Q: A tryptophan sits on a helix of the target, beside the strand that begins its chain. What protein is this, and what binds there?

A: The target is a bacterial GNAT family N-acetyltransferase, and the candidate binder is a 75-residue minibinder. Every structure and binding effect here is computed rather than measured, and may be mistaken.

Q: The target sequence is: MHYVVEQDGLLLSTDPAQLDRAWLFHELSEEAYWSPGLPAERFDSMLQHSLCFGLYRNGVQLGFARAVTDYATFAYLADVVVRAECRGQGLGQWMMQGVLAHPRLQQLRRMMLVTRDAHTLYRRFGFEATAAPANVMEKRDLSLYRQA

The binder starts as: MFKQKNYIIELDDGKEYELVVFNDENELVIFIKTRVNEDTIRLRQYSFPIKGALSDEEIIEKAKKVVKKTKPELE

Backbone model:
Amino acid sequence: MHYVVEQDGLLLSTDPAQLDRAWLFHELSEEAYWSPGLPAERFDSMLQHSLCFGLYRNGVQLGFARAVTDYATFAYLADVVVRAECRGQGLGQWMMQGVLAHPRLQQLRRMMLVTRDAHTLYRRFGFEATAAPANVMEKRDLSLYRQA
Amino acid sequence: MFKQKNYIIELDDGKEYELVVFNDENELVIFIKTRVNEDTIRLRQYSFPIKGALSDEEIIEKAKKVVKKTKPELE
């Protein structure tokens, strides 16, 4: 099942066949501050195991988001990006509205994300810093995508 | 902060329409769920500036007007 949101030539779609994989791979492996060096094999795996949202205008991909989720209890929202030349036009908010309206992302006990600098955007949708940050633990390997 | 709420409305033709609504004090965003086929769910989005949060009744009345105006395009 695919999910589509439309407004005046803007399209948000979960059909993976619509993704501009070359653009997205470049964006995530080279431009995003959180995933530099993302290898192609890992990129393919993340697409296969995520609910992926593509943002398009007139057939051109302008953005992306993905949710890692069991559709029942939890979702992690990742790789939210809008094409650099299109930022500042409300597209991030438009995309988030469509993502949060997705019928299979309703009534989750927890939806999480990590952001360096987009707190104002996400607060509009009810995201807030965790009340007990000491309860959130992570195991990180920052060398995993090491550049030669 | 946007509040999100779902509504089911019924028009004079007896048909029911499912809506997802986001609103704060300045903006009302209405998604109207439409049938495309068994494999695709489509929502059409409409946005409106507002002055102050709307009641459920005000939202429903606005949504009915939007659905009536856009009904040919929802098919």
């Amino acid at each position: 099942m695919h999910y589509v949101v439309e407004q005046d030539g803007l399209l948000l779609s979960t059909d993976p066949a619509q993704l501009d994989r070359a653009w997205l791979f470049h964006e995530l492996s080279e431009e995003a501050y959180w995933s530099p060096g993302l290898p192609a094999e890992r990129f393919d795996s993340m697409l296969q195991h995520s609910l992926c949202f593509g943002l398009y205008r007139n057939g051109v991909q302008l953005g992306f988001a993905r949710a890692v989720t069991d559709y029942a209890t939890f979702a992690y929202l990742a790789d939210v990006v809008v094409r650099a030349e299109c930022r500042g036009q409300g597209l991030g908010q438009w995309m988030m509205q469509g993502v949060l309206a997705h019928p299979r992302l309703q009534q989750l006990r927890r939806m999480m994300l990590v952001t360096r600098d987009a707190h104002t955007l996400y607060r509009r949708f009810g995201f807030e810093a965790t009340a007990a940050p000491a309860n959130v633990m992570e195991k990180r390997d920052l060398s995993l995508y090491r550049q030669a | 902060m946007f509040k999100q709420k779902n509504y089911i409305i019924e028009l004079d033709d007896g048909k029911e329409y499912e809506l997802v609504v986001f609103n704060d004090e300045n903006e009302l965003v209405i998604f109207i769920k439409t049938r495309v086929n068994e494999d695709t769910i489509r929502l059409r989005q409409y946005s409106f500036p507002i002055k102050g949060a709307l009641s459920d009744e005000e939202i429903i009345e606005k949504a009915k007007k939007v659905v009536k105006k856009t009904k040919p395009e929802l098919e």

How do they meet?

A: The binder's fourth strand pairs with the target's backbone at His2, Val4 and Glu6. Binder Gln45 touches the tryptophan, Trp94, while binder Phe2, Phe22, Val29 and Phe31 rest against the target's helices.

Q: What happens to binding with the binder mutation Glu38Leu?

A: Very little, the prediction says. Either side chain at this loop position only grazes target Met1, so the parent sequence stays.

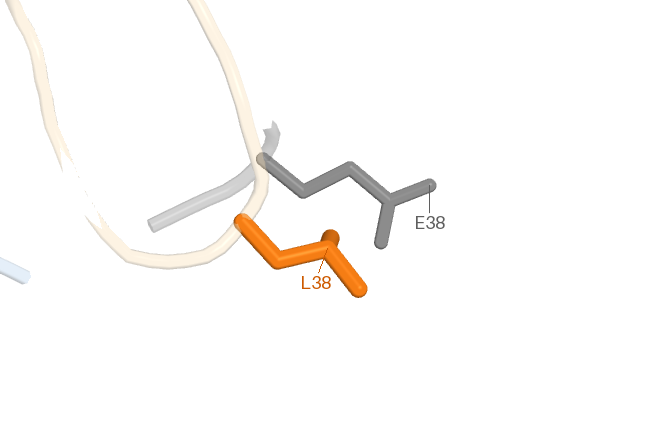
Glu38Leu, with no target residue near enough to draw; close-ups show old side chains in gray, new ones in orange and target residues in blue. Here and below, any dashes link polar atoms that lie close in one sampled model; the text follows the consensus of the predictions, so the two can differ.

Q: Is binding worse or better with Thr34Pro + Arg44Lys + Lys51Glu?

A: Predicted to be far worse. The mutant has no reliably modelled placement on the target. Of the original residues, only Arg44 makes steady contact, a salt bridge to target Glu6. Proline might disturb the fold, but no mutation can be singled out.

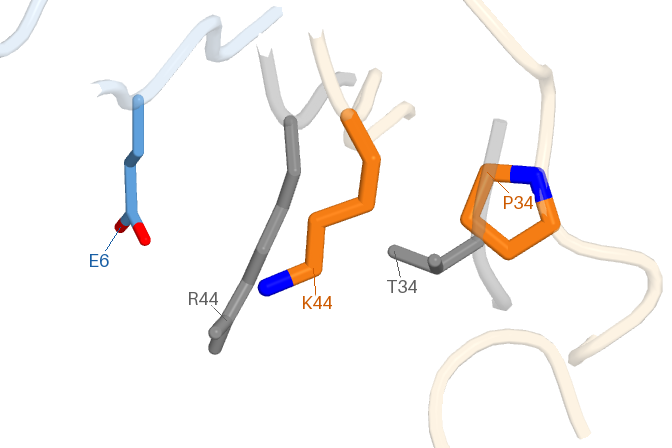
Arg44Lys and Thr34Pro, with target Glu6.

Q: Would Leu43Ala make the binder hold on more firmly?

A: No, about as firmly in the model. Alanine gives up leucine's packing on target Tyr3 and Val5 but keeps the backbone hydrogen bonds to Val4 and Glu6. New contacts elsewhere may compensate.

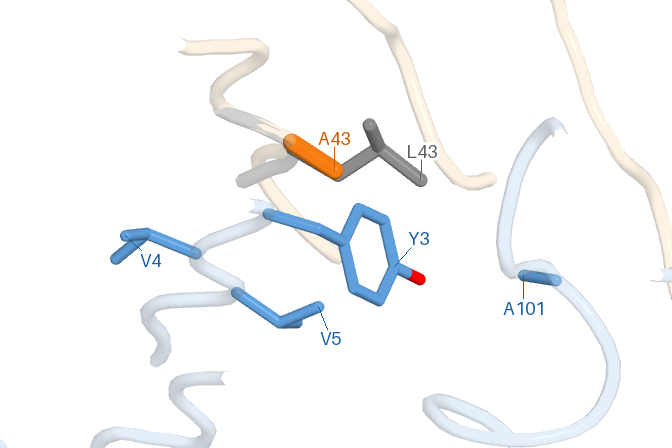
Leu43Ala, with target Tyr3, Val4, Val5 and Ala101.

Q: What does Leu43Tyr do to binding?

A: It is predicted to improve it. Tyrosine keeps the strand pairing and the Tyr3 contact, though it loses Val5. Binder Thr40 and Arg42 now touch target Val4, and Phe31 reaches Ala101. The ring may suit its aromatic neighbour and help seat the strand. This mutant becomes the parent sequence.

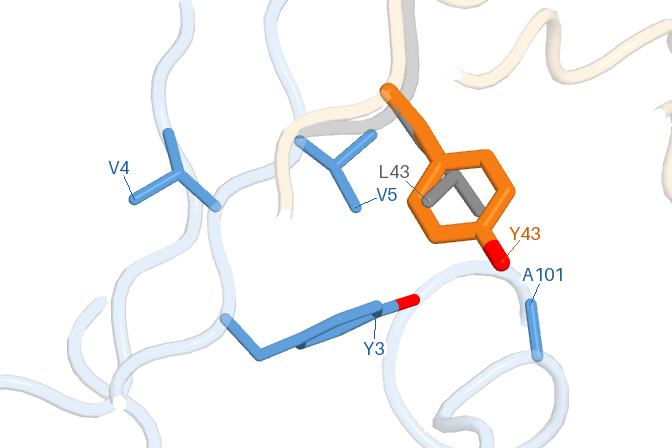
Leu43Tyr, with target Tyr3, Val4, Val5 and Ala101.

Q: Is Val29Leu better or worse for binding?

A: Worse, as computed. Both residues lie against target Gln97 from the third strand, but nearby binder Glu27 loses its hydrogen bond to Gln93. The longer leucine may shift the fit against the helix.

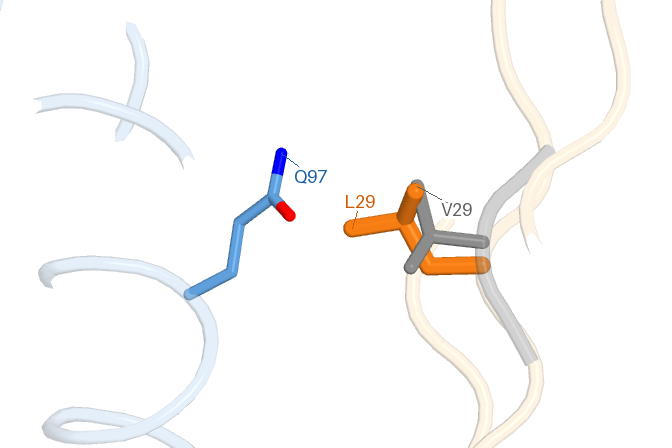
Val29Leu, with target Gln97.

Q: Would Phe2Leu + Gln4His + Phe31Tyr give a firmer hold?

A: No, a far weaker one is predicted. Leu2 loses phenylalanine's grip on target Gln93, Arg124 and Phe125, including the backbone bond to Arg124. His4 still reaches Gln106 but drops the bond to Leu100. Tyr31 gains a bond to Gln97's backbone. The losses around the helices probably outweigh that, though the mutations cannot be judged separately.

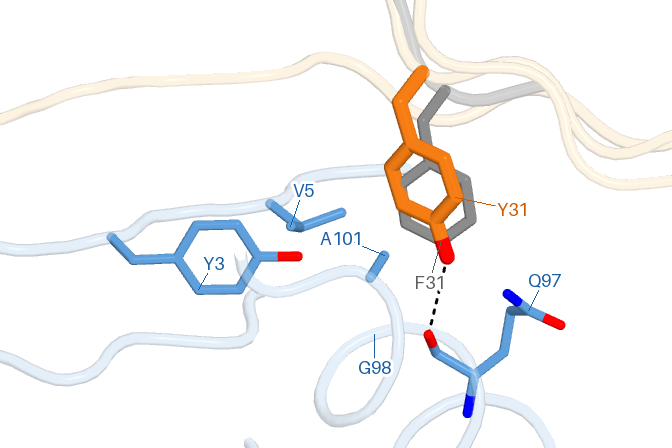
Phe31Tyr, with target Val5, Gln97, Gly98 and Ala101.

Q: What happens if we go with Asp39Glu?

A: Predicted binding is roughly unchanged. This loop residue bonds to target His2 through its backbone, which either side chain allows.

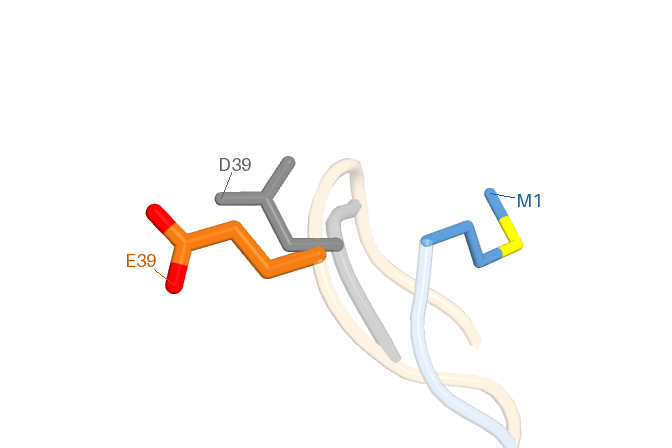
Asp39Glu, with target Met1.

Q: Is binding worse or better with Gln4Trp + Val29Leu + Gln45Tyr?

A: Much worse in the model. Trp4 replaces hydrogen bonds to target Leu100 and Gln106 with packing. Tyr45 touches more of the target but loses the hydrogen bond to Trp94, and binder Phe2 loses its bond to Arg124. Leu29, unfavorable alone, may contribute.

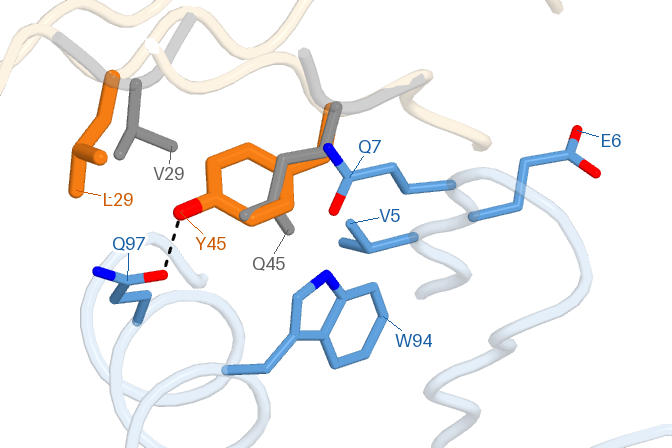
Gln45Tyr and Val29Leu, with target Val5, Gln7, Trp94 and Gln97.

Q: Would the binder hold more tightly with Val20Trp + Arg42Trp + Gln45Phe?

A: No, it is expected to hold far less tightly. Trp20 extends from target Ala101 to Gln106, Trp42 forfeits the salt bridge to Glu6, and Phe45 cannot hydrogen-bond to Trp94 or Gln97 through its side chain. The added packing apparently cannot replace those polar contacts, though the cause is not isolated.

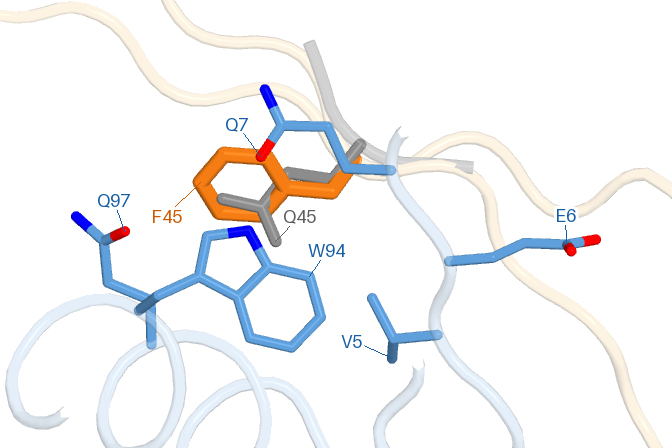
Gln45Phe, with target Val5, Gln7, Trp94 and Gln97.

Q: How does binding respond to Glu27Gln?

A: It stays about level in the prediction. The neutral amide hydrogen-bonds to target Gln93 as the acid does, so the charge seems unnecessary.

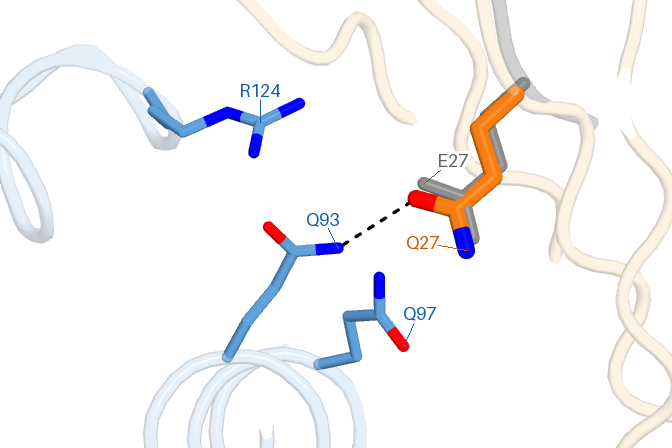
Glu27Gln, with target Gln93, Gln97 and Arg124.

Q: Better or worse with Glu27Ser?

A: Neither, as modelled. The short serine makes no lasting target contact, so the Gln93 bond itself looks dispensable. Its loss is therefore unlikely to explain the Val29Leu result.

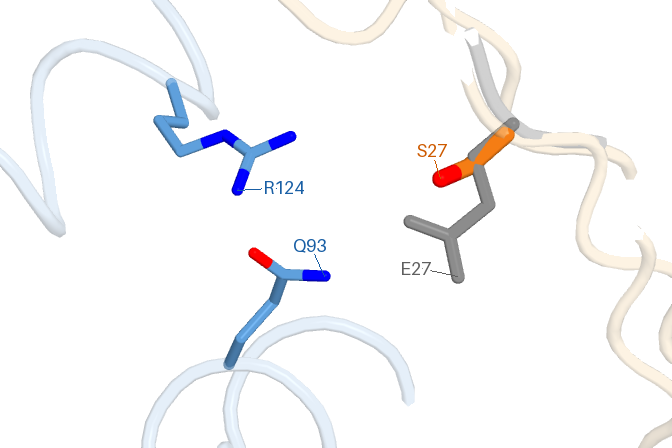
Glu27Ser, with target Gln93 and Arg124.

Q: Would Glu27Ile + Glu38Ser + Arg42Lys strengthen the hold?

A: No, the computed hold is much the same. Ile27 loses the Gln93 bond, and Ser38 still only brushes Met1. Lys42 preserves arginine's packing on target Val4 and Glu6 and its salt bridge to Glu6.

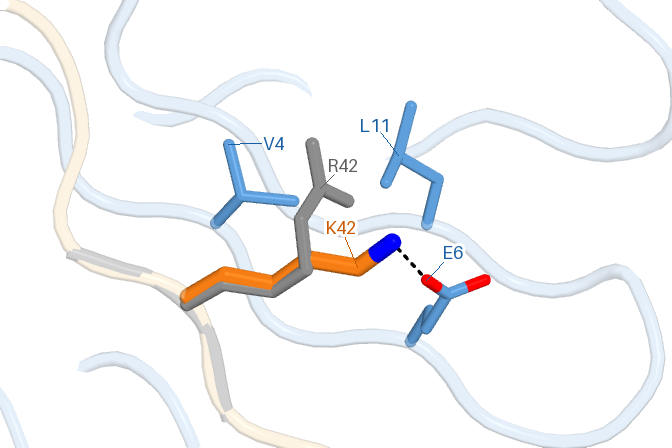
Arg42Lys, with target Val4, Glu6 and Leu11.

Q: What happens to binding with Arg42His?

A: Little change is predicted. Histidine keeps that packing and trades the salt bridge for a hydrogen bond, suggesting that a polar partner is enough for target Glu6. The parent sequence still carries only Leu43Tyr.

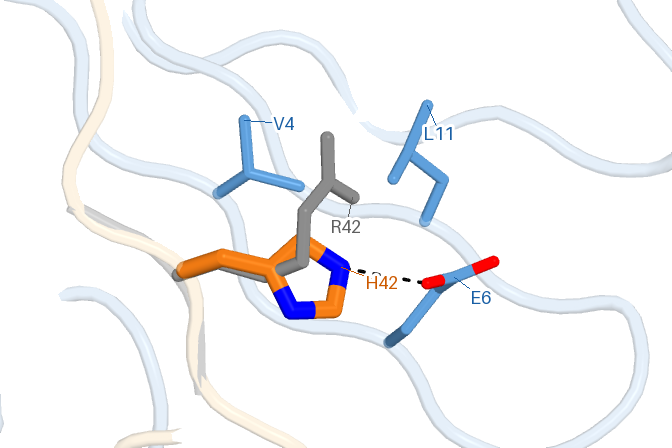
Arg42His, with target Val4, Glu6 and Leu11.

Q: Is Phe22Tyr worse or better?

A: Far worse for predicted binding. Phenylalanine, on the second strand, lies against target Gln97, Leu100 and Ala101. Tyrosine bonds to the backbone of the last two but leaves Gln97. Binder Gln4 also loses its bond to Leu100, and Val20 loses Ala101. The hydroxyl seems to displace its neighbours' contacts.

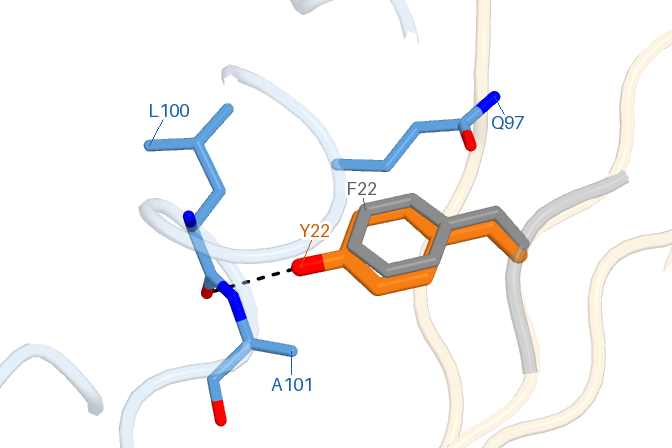
Phe22Tyr, with target Gln97, Leu100 and Ala101.

Q: Would Tyr43Arg bind more firmly?

A: No, far less firmly in the model. Arginine keeps the strand pairing and the Tyr3 contact and adds a bond to target Ala101's backbone, so its contacts hardly explain the drop. A charge may be costly in this largely nonpolar spot, which accepts alanine, leucine and tyrosine.

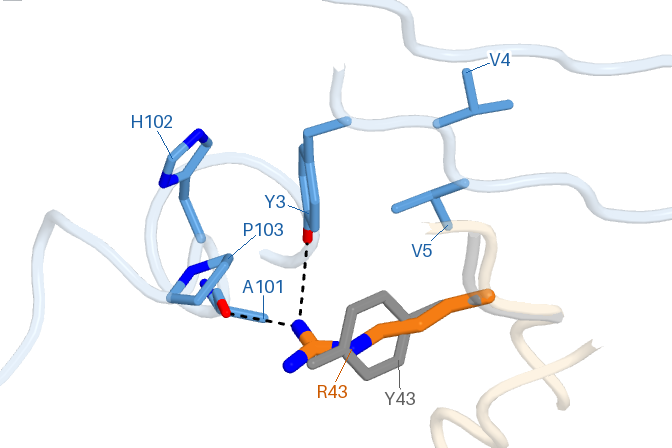
Tyr43Arg, with target Tyr3, Val4, Val5 and Ala101.

Q: What does Gln45Arg do?

A: It improves predicted binding. Arginine gives up the hydrogen bond to target Trp94 but still packs against it, and keeps the bonds to Gln97 and Glu6's backbone. It adds packing on Val5 and Gln7 and a hydrogen bond to Gln7. A long, flexible chain with a polar tip probably suits this mixed surface. The mutation joins the parent sequence.

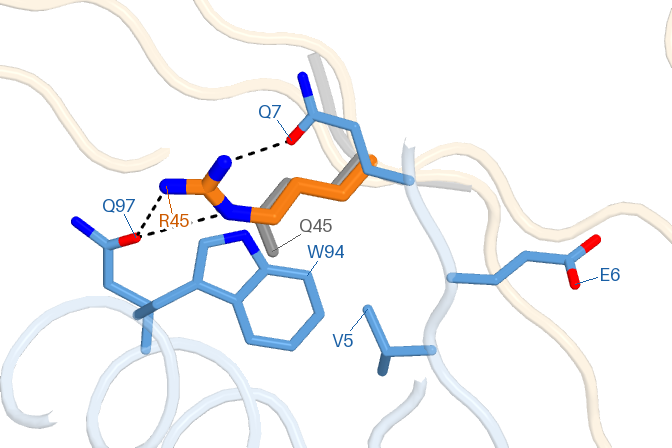
Gln45Arg, with target Val5, Gln7, Trp94 and Gln97.

Q: Is binding worse or better with Asn23Gln + Phe31Leu + Asp39Glu?

A: Better, the model says, and the parent sequence takes all three. Position 23 has no steady target contact either way, and Glu39 keeps the backbone bond to His2. Leu31 retains target Val5 but lets go of Gln97, Gly98 and Ala101. A smaller side chain might ease the fit, but the contacts do not explain the gain, and no mutation can claim it alone.

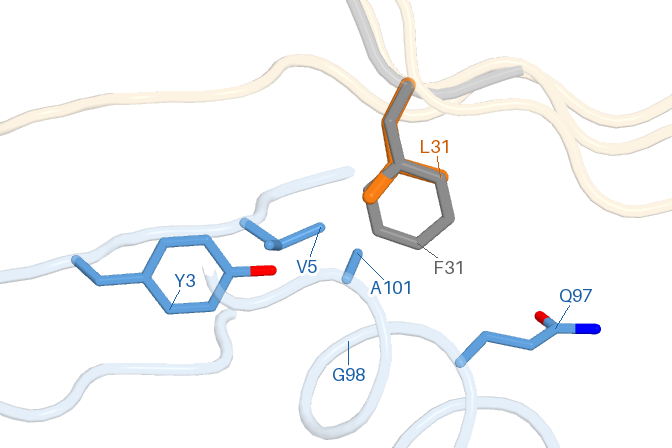
Phe31Leu, with target Val5, Gln97, Gly98 and Ala101.

Q: Which design is best overall?

A: That last mutant, which carries Asn23Gln + Phe31Leu + Asp39Glu + Leu43Tyr + Gln45Arg. It is predicted to bind far better than the starting design, with a confidently modelled interface.

Its sequence is: MFKQKNYIIELDDGKEYELVVFQDENELVILIKTRVNEETIRYRRYSFPIKGALSDEEIIEKAKKVVKKTKPELE

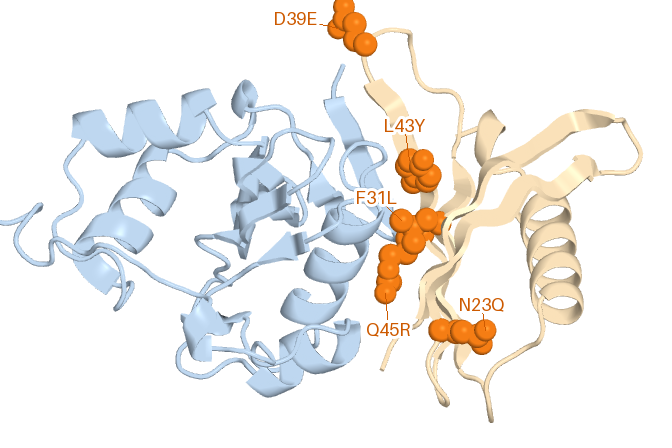
The final complex, with the target in pale blue, the binder in pale orange and side chains that differ from the start as orange spheres.

Q: So what does this target want from a binder?

A: The predictions favor a strand paired with target His2, Val4 and Glu6. Along it, they prefer tyrosine at binder position 43 beside Tyr3, and arginine at 45 reaching Gln7, Trp94 and Gln97. Arginine, lysine or histidine serves at 42, opposite Glu6.

Against the helices, they favor keeping binder Phe22 and the compact Val29. The best design also has Phe2 on target Phe125, Gln4 bonded to Leu100 and Gln106, and Leu31 on Val5, though these positions are only varied in combinations. Binder positions 27, 38 and 39 tolerate the changes tried.

They disfavor a hydroxyl on the ring at 22, leucine at 29 and arginine at 43. Mutants bringing in several large aromatics at once also fare poorly, so extra contacts alone do not promise stronger predicted binding.